Designing a minibinder against a bacterial periplasmic heavy metal sensor

Target, the periplasmic heavy metal sensor: MVKALALGLAFGLVAAGGARAEGKPPHPGPEMPGKGVGPEEEANVLAFLRENAPEMAHHLEGAKRDNPEEFRKRVSELAMMVRTPDMREVFVKNFSADQKVRKAMEGVRRAEGTEKERLSKDLEAALGEQFEAKLAKQELQVKKMTEELGKLKTRIEQRRAKKAELVKRRLAEMTGEGEGWDW

Starting binder: MSEEEIAIQVIDAALEKLMKRAPPLDTPESEEKFDKLFDALFFFVMRVSNGDTGGALEDLKKALA

The two are predicted to dock like this:
């Protein structure tokens, strides 16, 4: 479970090329080193993990010394995953479901006979819960992405309308059709 | 072309790939791969929305390859 949860977050983060930092991103404000989270947000993410996913917190704290680039990227991505209360809720549900599966698997591995059959039913139920928790997380992520896409499209429409208005204004000024022209 | 227009095209292309290449749910490896690609897309969208487009595009490209 700890390995699977860390690998799940690490795979989504590291396998996506997170371990290879690229050049500086274009952004509207002053250039920020690594474009990661600040110390306060980092502390908030770690505090949340200590309370709700302590093995994950322990793993990340160890990585801070051993692989600081990976640590910064993982903390930044976790901050995005737990930014809002609804995202925090699905995060905790997923971690809890993963723990239940891990415990059930260990029980089945140790058991024999009728006890193994009973524990296998518990494992099947835990896997069902894990699948449902994963779906709930993904449904919420789709909702969040759809909202952000809408904002991006609106910004583009606003920029196009503003550009068209500025061009019309300049044309009116050059041809004498604008008010306040002349003089 | 603006960075925002490029980002929308990349997101649309990534969603199309995920929809067409959705792995079957019959192996843990295929489910894990799908989940990692899904998370990578989520992070890309969130970073682009916040004006952080630098390494986000490269990270998404690697996840989709």

All structures and outcomes here are model predictions, and none has been checked by experiment.

The first mutant carried binder edits I8L, K36L and F43V. I8 had packed against target L152 and K153, F43 against target E77, M80 and M81, and K36 had no steady contact. Predicted binding was essentially unchanged, so the starting design stayed. L8 added target I156 while V43 lost M80, possibly an even trade.

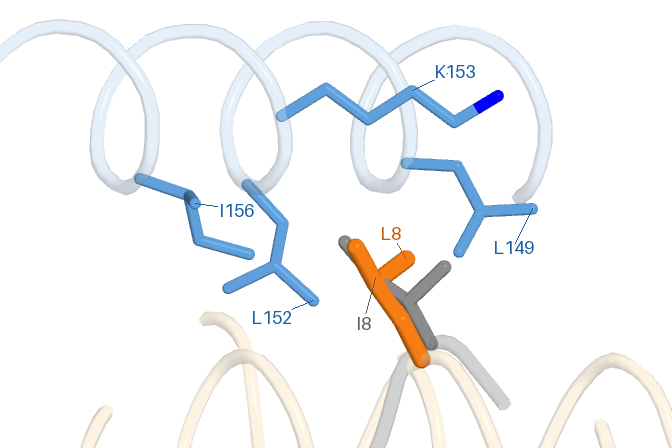
Binder edit I8L near target L149, L152, K153 and I156, with the old side chain gray, the new one orange and target residues blue. Dashes in these pictures mark polar contacts in a single prediction; only those that persist from model to model count as bonds in the text.

The next mutant combined E5W, K36L and V45Y. Binder E5 had touched target I156 and formed a salt bridge with R160, and V45 had rested on target M145. The set was predicted to impair binding and was dropped. No reliable pose emerged, but tryptophan cannot keep that salt bridge, and tyrosine may be too bulky beside M145.

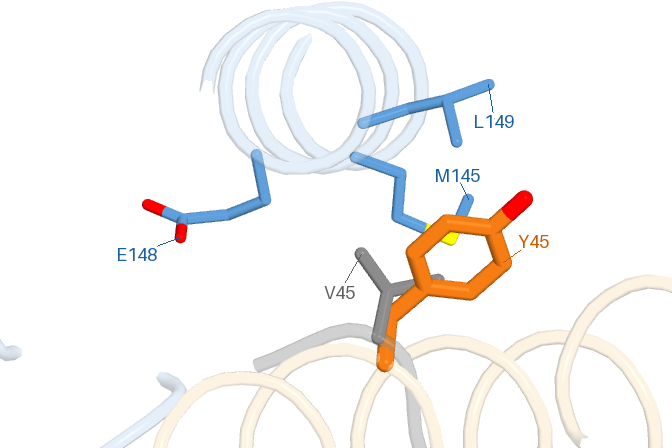
Binder edit V45Y near target M145, E148 and L149.

E4S, I8Q and L60K followed. Binder E4 had paired with target R155 and R159 and touched I156, I8 lay on target L152 and K153, and L60 had no lasting contact. These edits were expected to hurt and were discarded. The binder could not be placed confidently, perhaps because it lost an acid and a hydrophobic contact together.

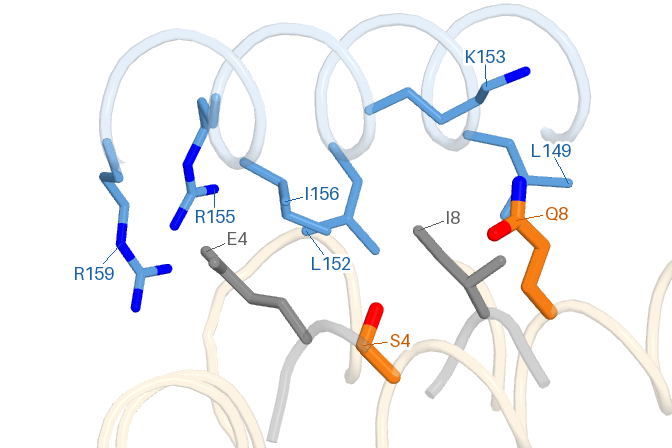
Binder edits I8Q and E4S near target L149, L152, K153, R155, I156 and R159.

Another mutant paired D35E with D52P. Binder D35 had a salt bridge to target K134 and a hydrogen bond to Q138, while D52 only grazed target K35. The pair was predicted to destabilize the complex and was set aside. E35 kept K134 but lost Q138 as the pose shifted, suggesting that the shorter acid fits better, though the proline could also have contributed.

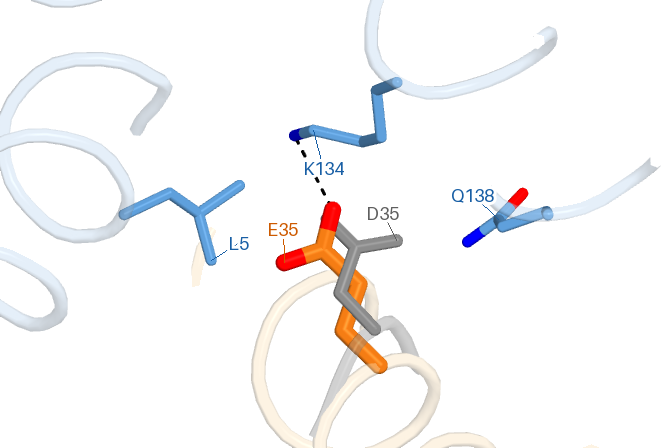
Binder edit D35E near target K134 and Q138.

E5F, F43Y, R47K and V48F came together. Binder E5 had reached target I156 and R160, F43 had covered E77, M80 and M81, R47 had paired with E77 and touched M80, and V48 had met L152. Binding was predicted to diminish, leaving the starting design in place. Without a dependable pose, the lost acid and the added bulk are only suspects.

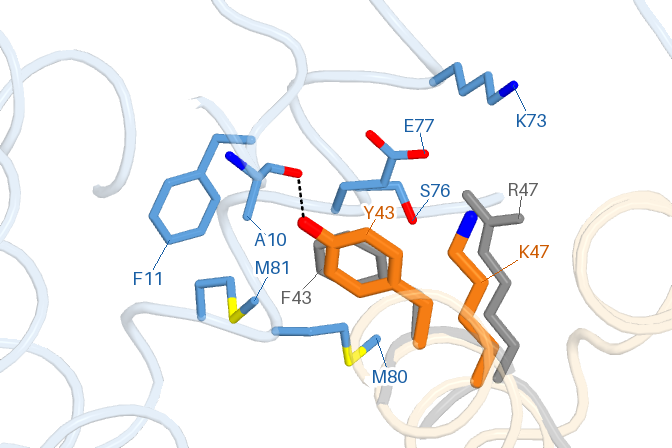
Binder edits F43Y and R47K near target K73, E77, M80 and M81.

Then came E3L, I8V, V45P and L60V. Binder I8 had contacted target L152 and K153, and V45 target M145, while E3 and L60 had no steady partners. The mutant was predicted to impair binding and was rejected. Its placement was uncertain. Proline removes a backbone hydrogen bond, so P45 may have distorted the binder's second helix.

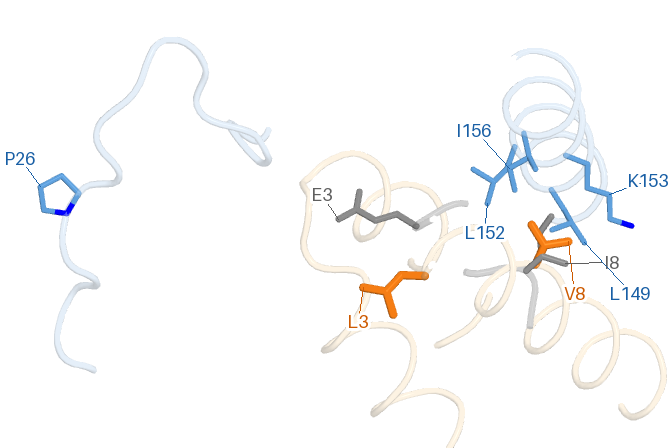
Binder edits I8V and E3L near target L149, L152, K153 and I156.

The following mutant carried P28Y, F34Y, S49A and G55E. Binder S49 had hydrogen-bonded to target E148, F34 had brushed target Q138, and P28 and G55 had no steady contact. Together they were predicted to improve binding, making this the best design so far. Y34 packed on Q138, Y28 grazed target Q130 and K134, and A49 stayed against E148 without the hydrogen bond. In the shifted pose, binder D12 paired with target K153, and binder D35 with target K137. Replacing proline and glycine may also have steadied the helices, but no edit can be credited alone.

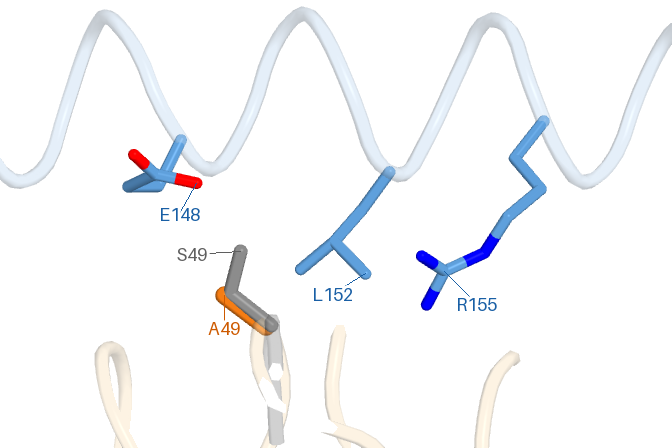
Binder edit S49A near target E148, L152 and R155.

On that background came I11M, F38K and D39V. Binder I11 had touched target L149, and F38 had packed on Q138, V142 and M145. Binder D39 had touched target M81, paired with K137 and hydrogen-bonded to Q141. The set was predicted to destabilize the complex severely and was dropped. No credible pose remained. It probably cost a lot to put a charge on a largely hydrophobic patch while removing the acid facing K137.

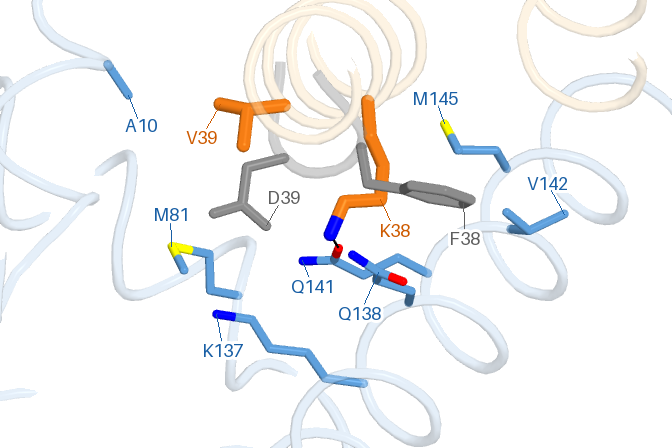
Binder edits F38K and D39V near target K137, Q138, Q141, V142 and M145.

A49M was tried with A63F. Binder A49 had sat against target E148, and A63 had no regular contact. The pair was expected to hurt and was not kept. M49 reached target L152 as well, but the pose moved and binder I8 lost target L149 and K153. The longer side chain may have displaced the first helix.

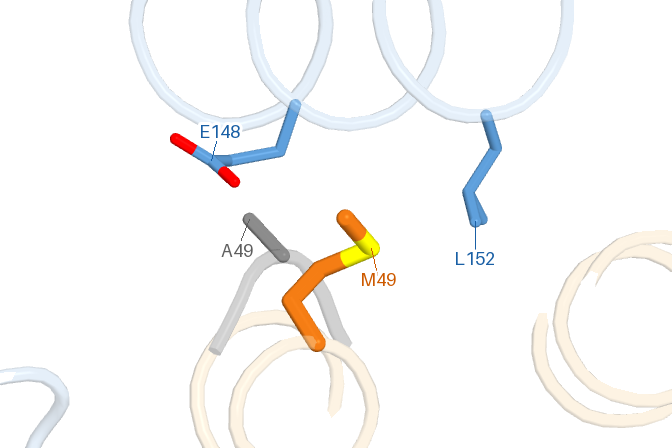
Binder edit A49M near target E148 and L152.

The next edits were E4D, I8L and R47M. Binder E4 had paired with target R155 and R159, I8 had spanned L149, L152, K153 and I156, and R47 had paired with E77 and touched M80. They were predicted to diminish binding and were discarded. D4 lost R159, L8 lost L149, and M47 kept only M80. The bridge from binder D12 to target K153 also disappeared, so weaker charge pairing is a plausible cause.

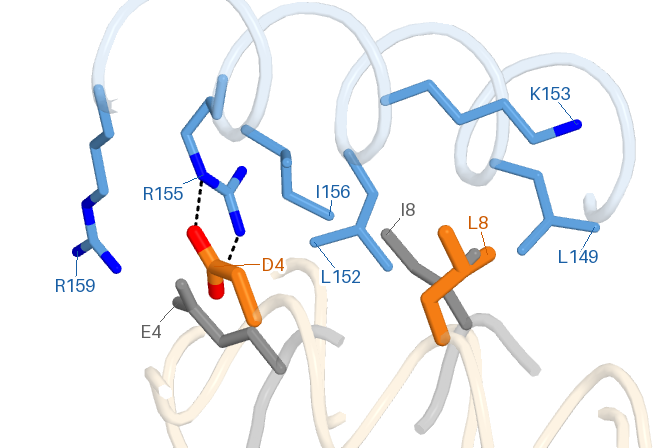
Binder edits I8L and E4D near target L149, L152, K153, R155, I156 and R159.

N50E and D52R changed two binder residues that had no steady target contact. This mutant was predicted to boost binding and became the best design so far. E50 formed a salt bridge with target R83, while R52 lightly touched target K35 and G36. The new charge pair is an appealing explanation, though the edits were never separated.

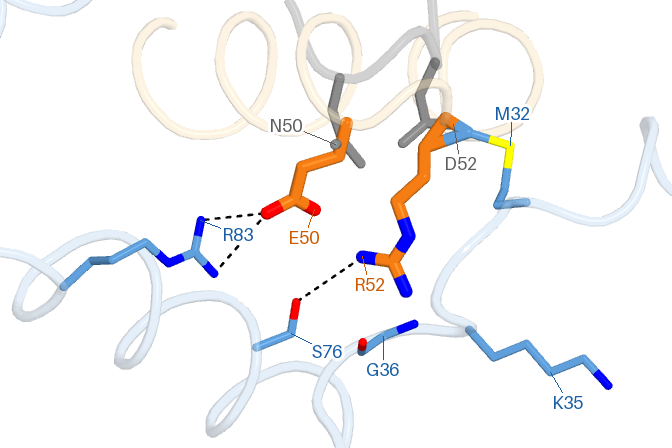
Binder edits D52R and N50E near target K35, G36, S76 and R83.

E4M, L15F, L25I and E32D followed. Binder E4 had paired with target R159, L15 had skimmed M145 and L149, L25 had packed on F131, and E32 had no steady partner. The combination was predicted to impair binding and was dropped. F15 packed on target M145, T146 and L149, but M4 touched only I156, and I25 lost F131. The added packing apparently did not cover the losses.

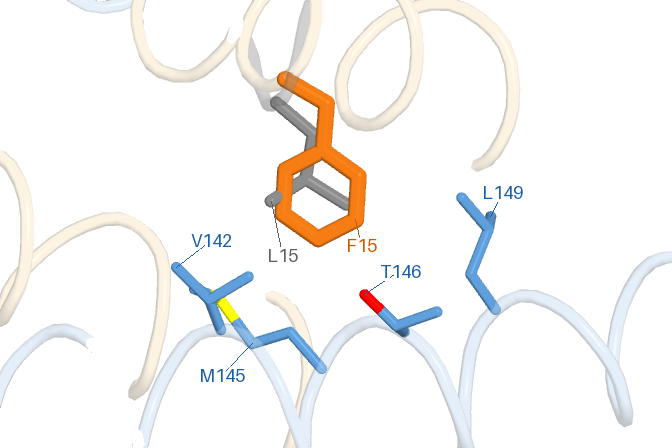
Binder edit L15F near target V142, M145, T146 and L149.

Another mutant made the conservative edits E32D, D35E, V48L and E50D. Binder D35 had engaged target K137 and Q138, V48 had touched L152, and E50 had paired with R83, while E32 had no steady contact. These were expected to hurt and were set aside. L48 and D50 kept their partners, but E35 paired with target K134 instead of K137. It again lacked the Q138 hydrogen bond, supporting a preference for aspartate.

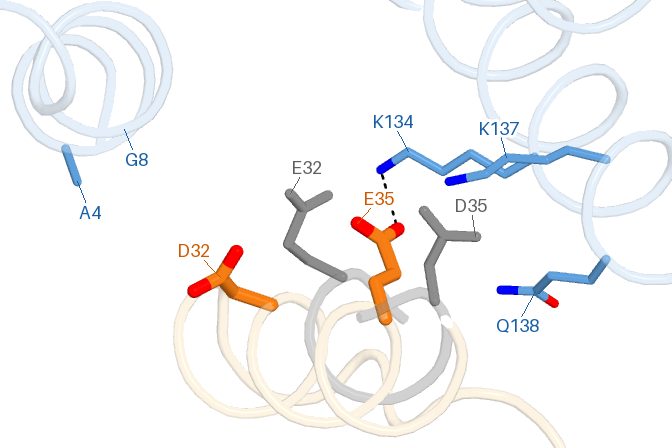
Binder edits D35E and E32D near target K134, K137 and Q138.

D12L came with P23K and G54E. Of the old binder residues, only D12 had a steady contact, its salt bridge to target K153. The mutant was predicted to destabilize the complex and was rejected. L12 packed on target V142, M145 and L149 in a shifted pose, and binder E4 and E5 lost their bridges to target R159 and R160. Leucine may have pulled the first helix out of register.

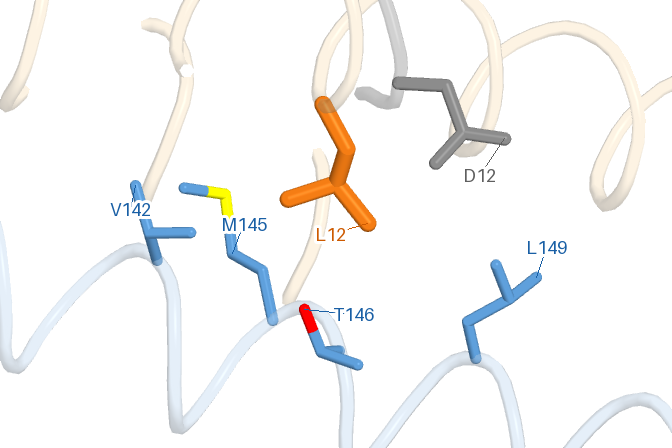
Binder edit D12L near target V142, M145, T146 and L149, with the old binder laid onto the new pose.

F38L, A40K and R47M came next. Binder F38 had packed on target Q138, V142 and M145, R47 by then touched only target M80, and A40 had no steady contact. The set was predicted to stabilize the complex and became the best design so far. L38 and M47 kept the same partners, and K40 gained none, so the contacts explain little. R47M had been part of an earlier setback, but this time it had no salt bridge to break.

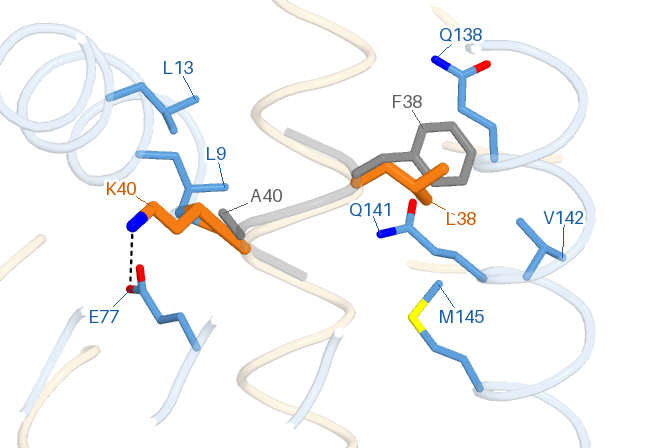
Binder edits F38L and A40K near target E77, Q138, Q141, V142 and M145.

L37K was paired with F42M. Binder F42 had packed against target M80, M87, Q141 and M145, whereas L37 had no steady contact. The pair was predicted to diminish binding sharply and was discarded. M42 gained target K144 but lost M80 and Q141, and binder F43, M46 and M47 also lost contacts. The ring probably helps span the target's helices, although K37 might have disturbed the binder's own fold.

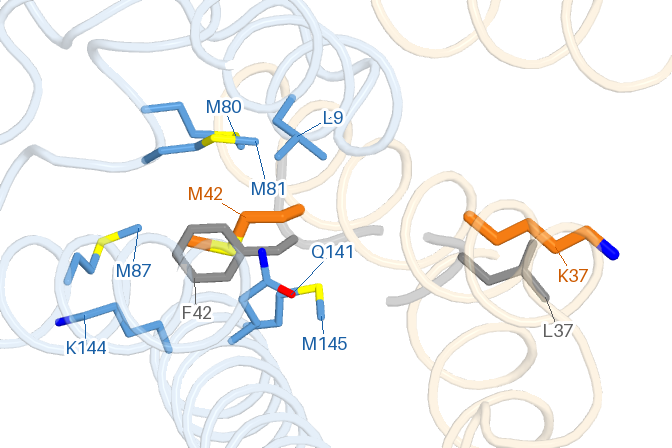
Binder edits F42M and L37K near target M80, M81, M87, Q141, K144 and M145.

E4D was also tried with L38F. Binder E4 had touched target I156 and paired with R159, and L38 had packed on target Q138, V142 and M145. This mutant was expected to hurt and was not kept. D4 touched L152 and I156 without a salt bridge, and F38 missed M145. Either loss could account for the result.

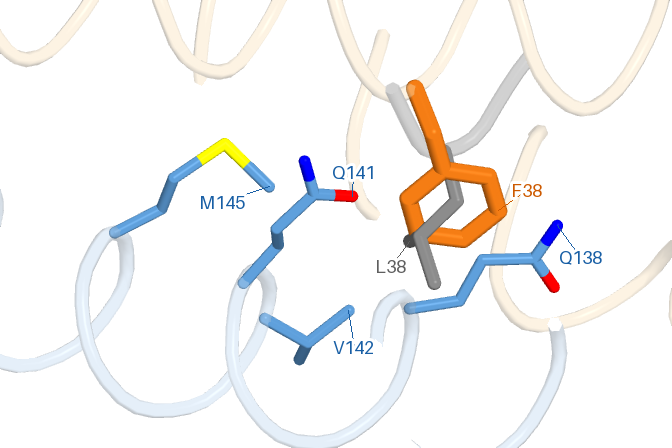
Binder edit L38F near target Q138, Q141, V142 and M145.

The best design overall carried P28Y, F34Y, F38L, A40K, R47M, S49A, N50E, D52R and G55E. It was predicted to bind far better than the start, with a confidently modelled interface in which binder R52 hydrogen-bonded to target S76.

Final binder: MSEEEIAIQVIDAALEKLMKRAPPLDTYESEEKYDKLLDKLFFFVMMVAEGRTGEALEDLKKALA

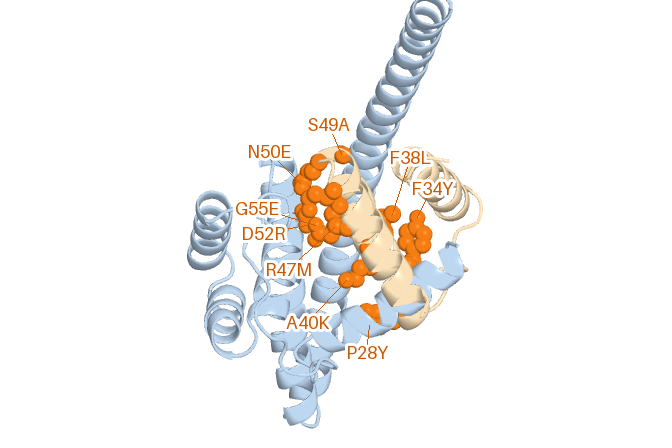
The final complex, with the target pale blue, the binder pale orange and side chains that differ from the start as orange spheres.

For this target, the predictions favor a hydrophobic center edged with acids. Binder L38, L41, F42, V45 and M46 gather around target M145, while F42, F43, M46 and M47 cover target M80. Binder I8, I11 and V48 supply aliphatic packing along target L149 and L152. Among the acids, binder E4 and E5 face target R159 and R160, D12 faces K153, and E50 faces R83. Binder D35 and D39 pair with target K137 and hydrogen-bond to Q138 and Q141, respectively.

The predictions also favor glutamate at binder position 4, aspartate at 35, an aromatic ring at 42 and a small residue at 49. They argue against a charge at 38, proline or a large ring at 45, and trading the acids for hydrophobic side chains. Because every mutant combined edits, these preferences remain inferences.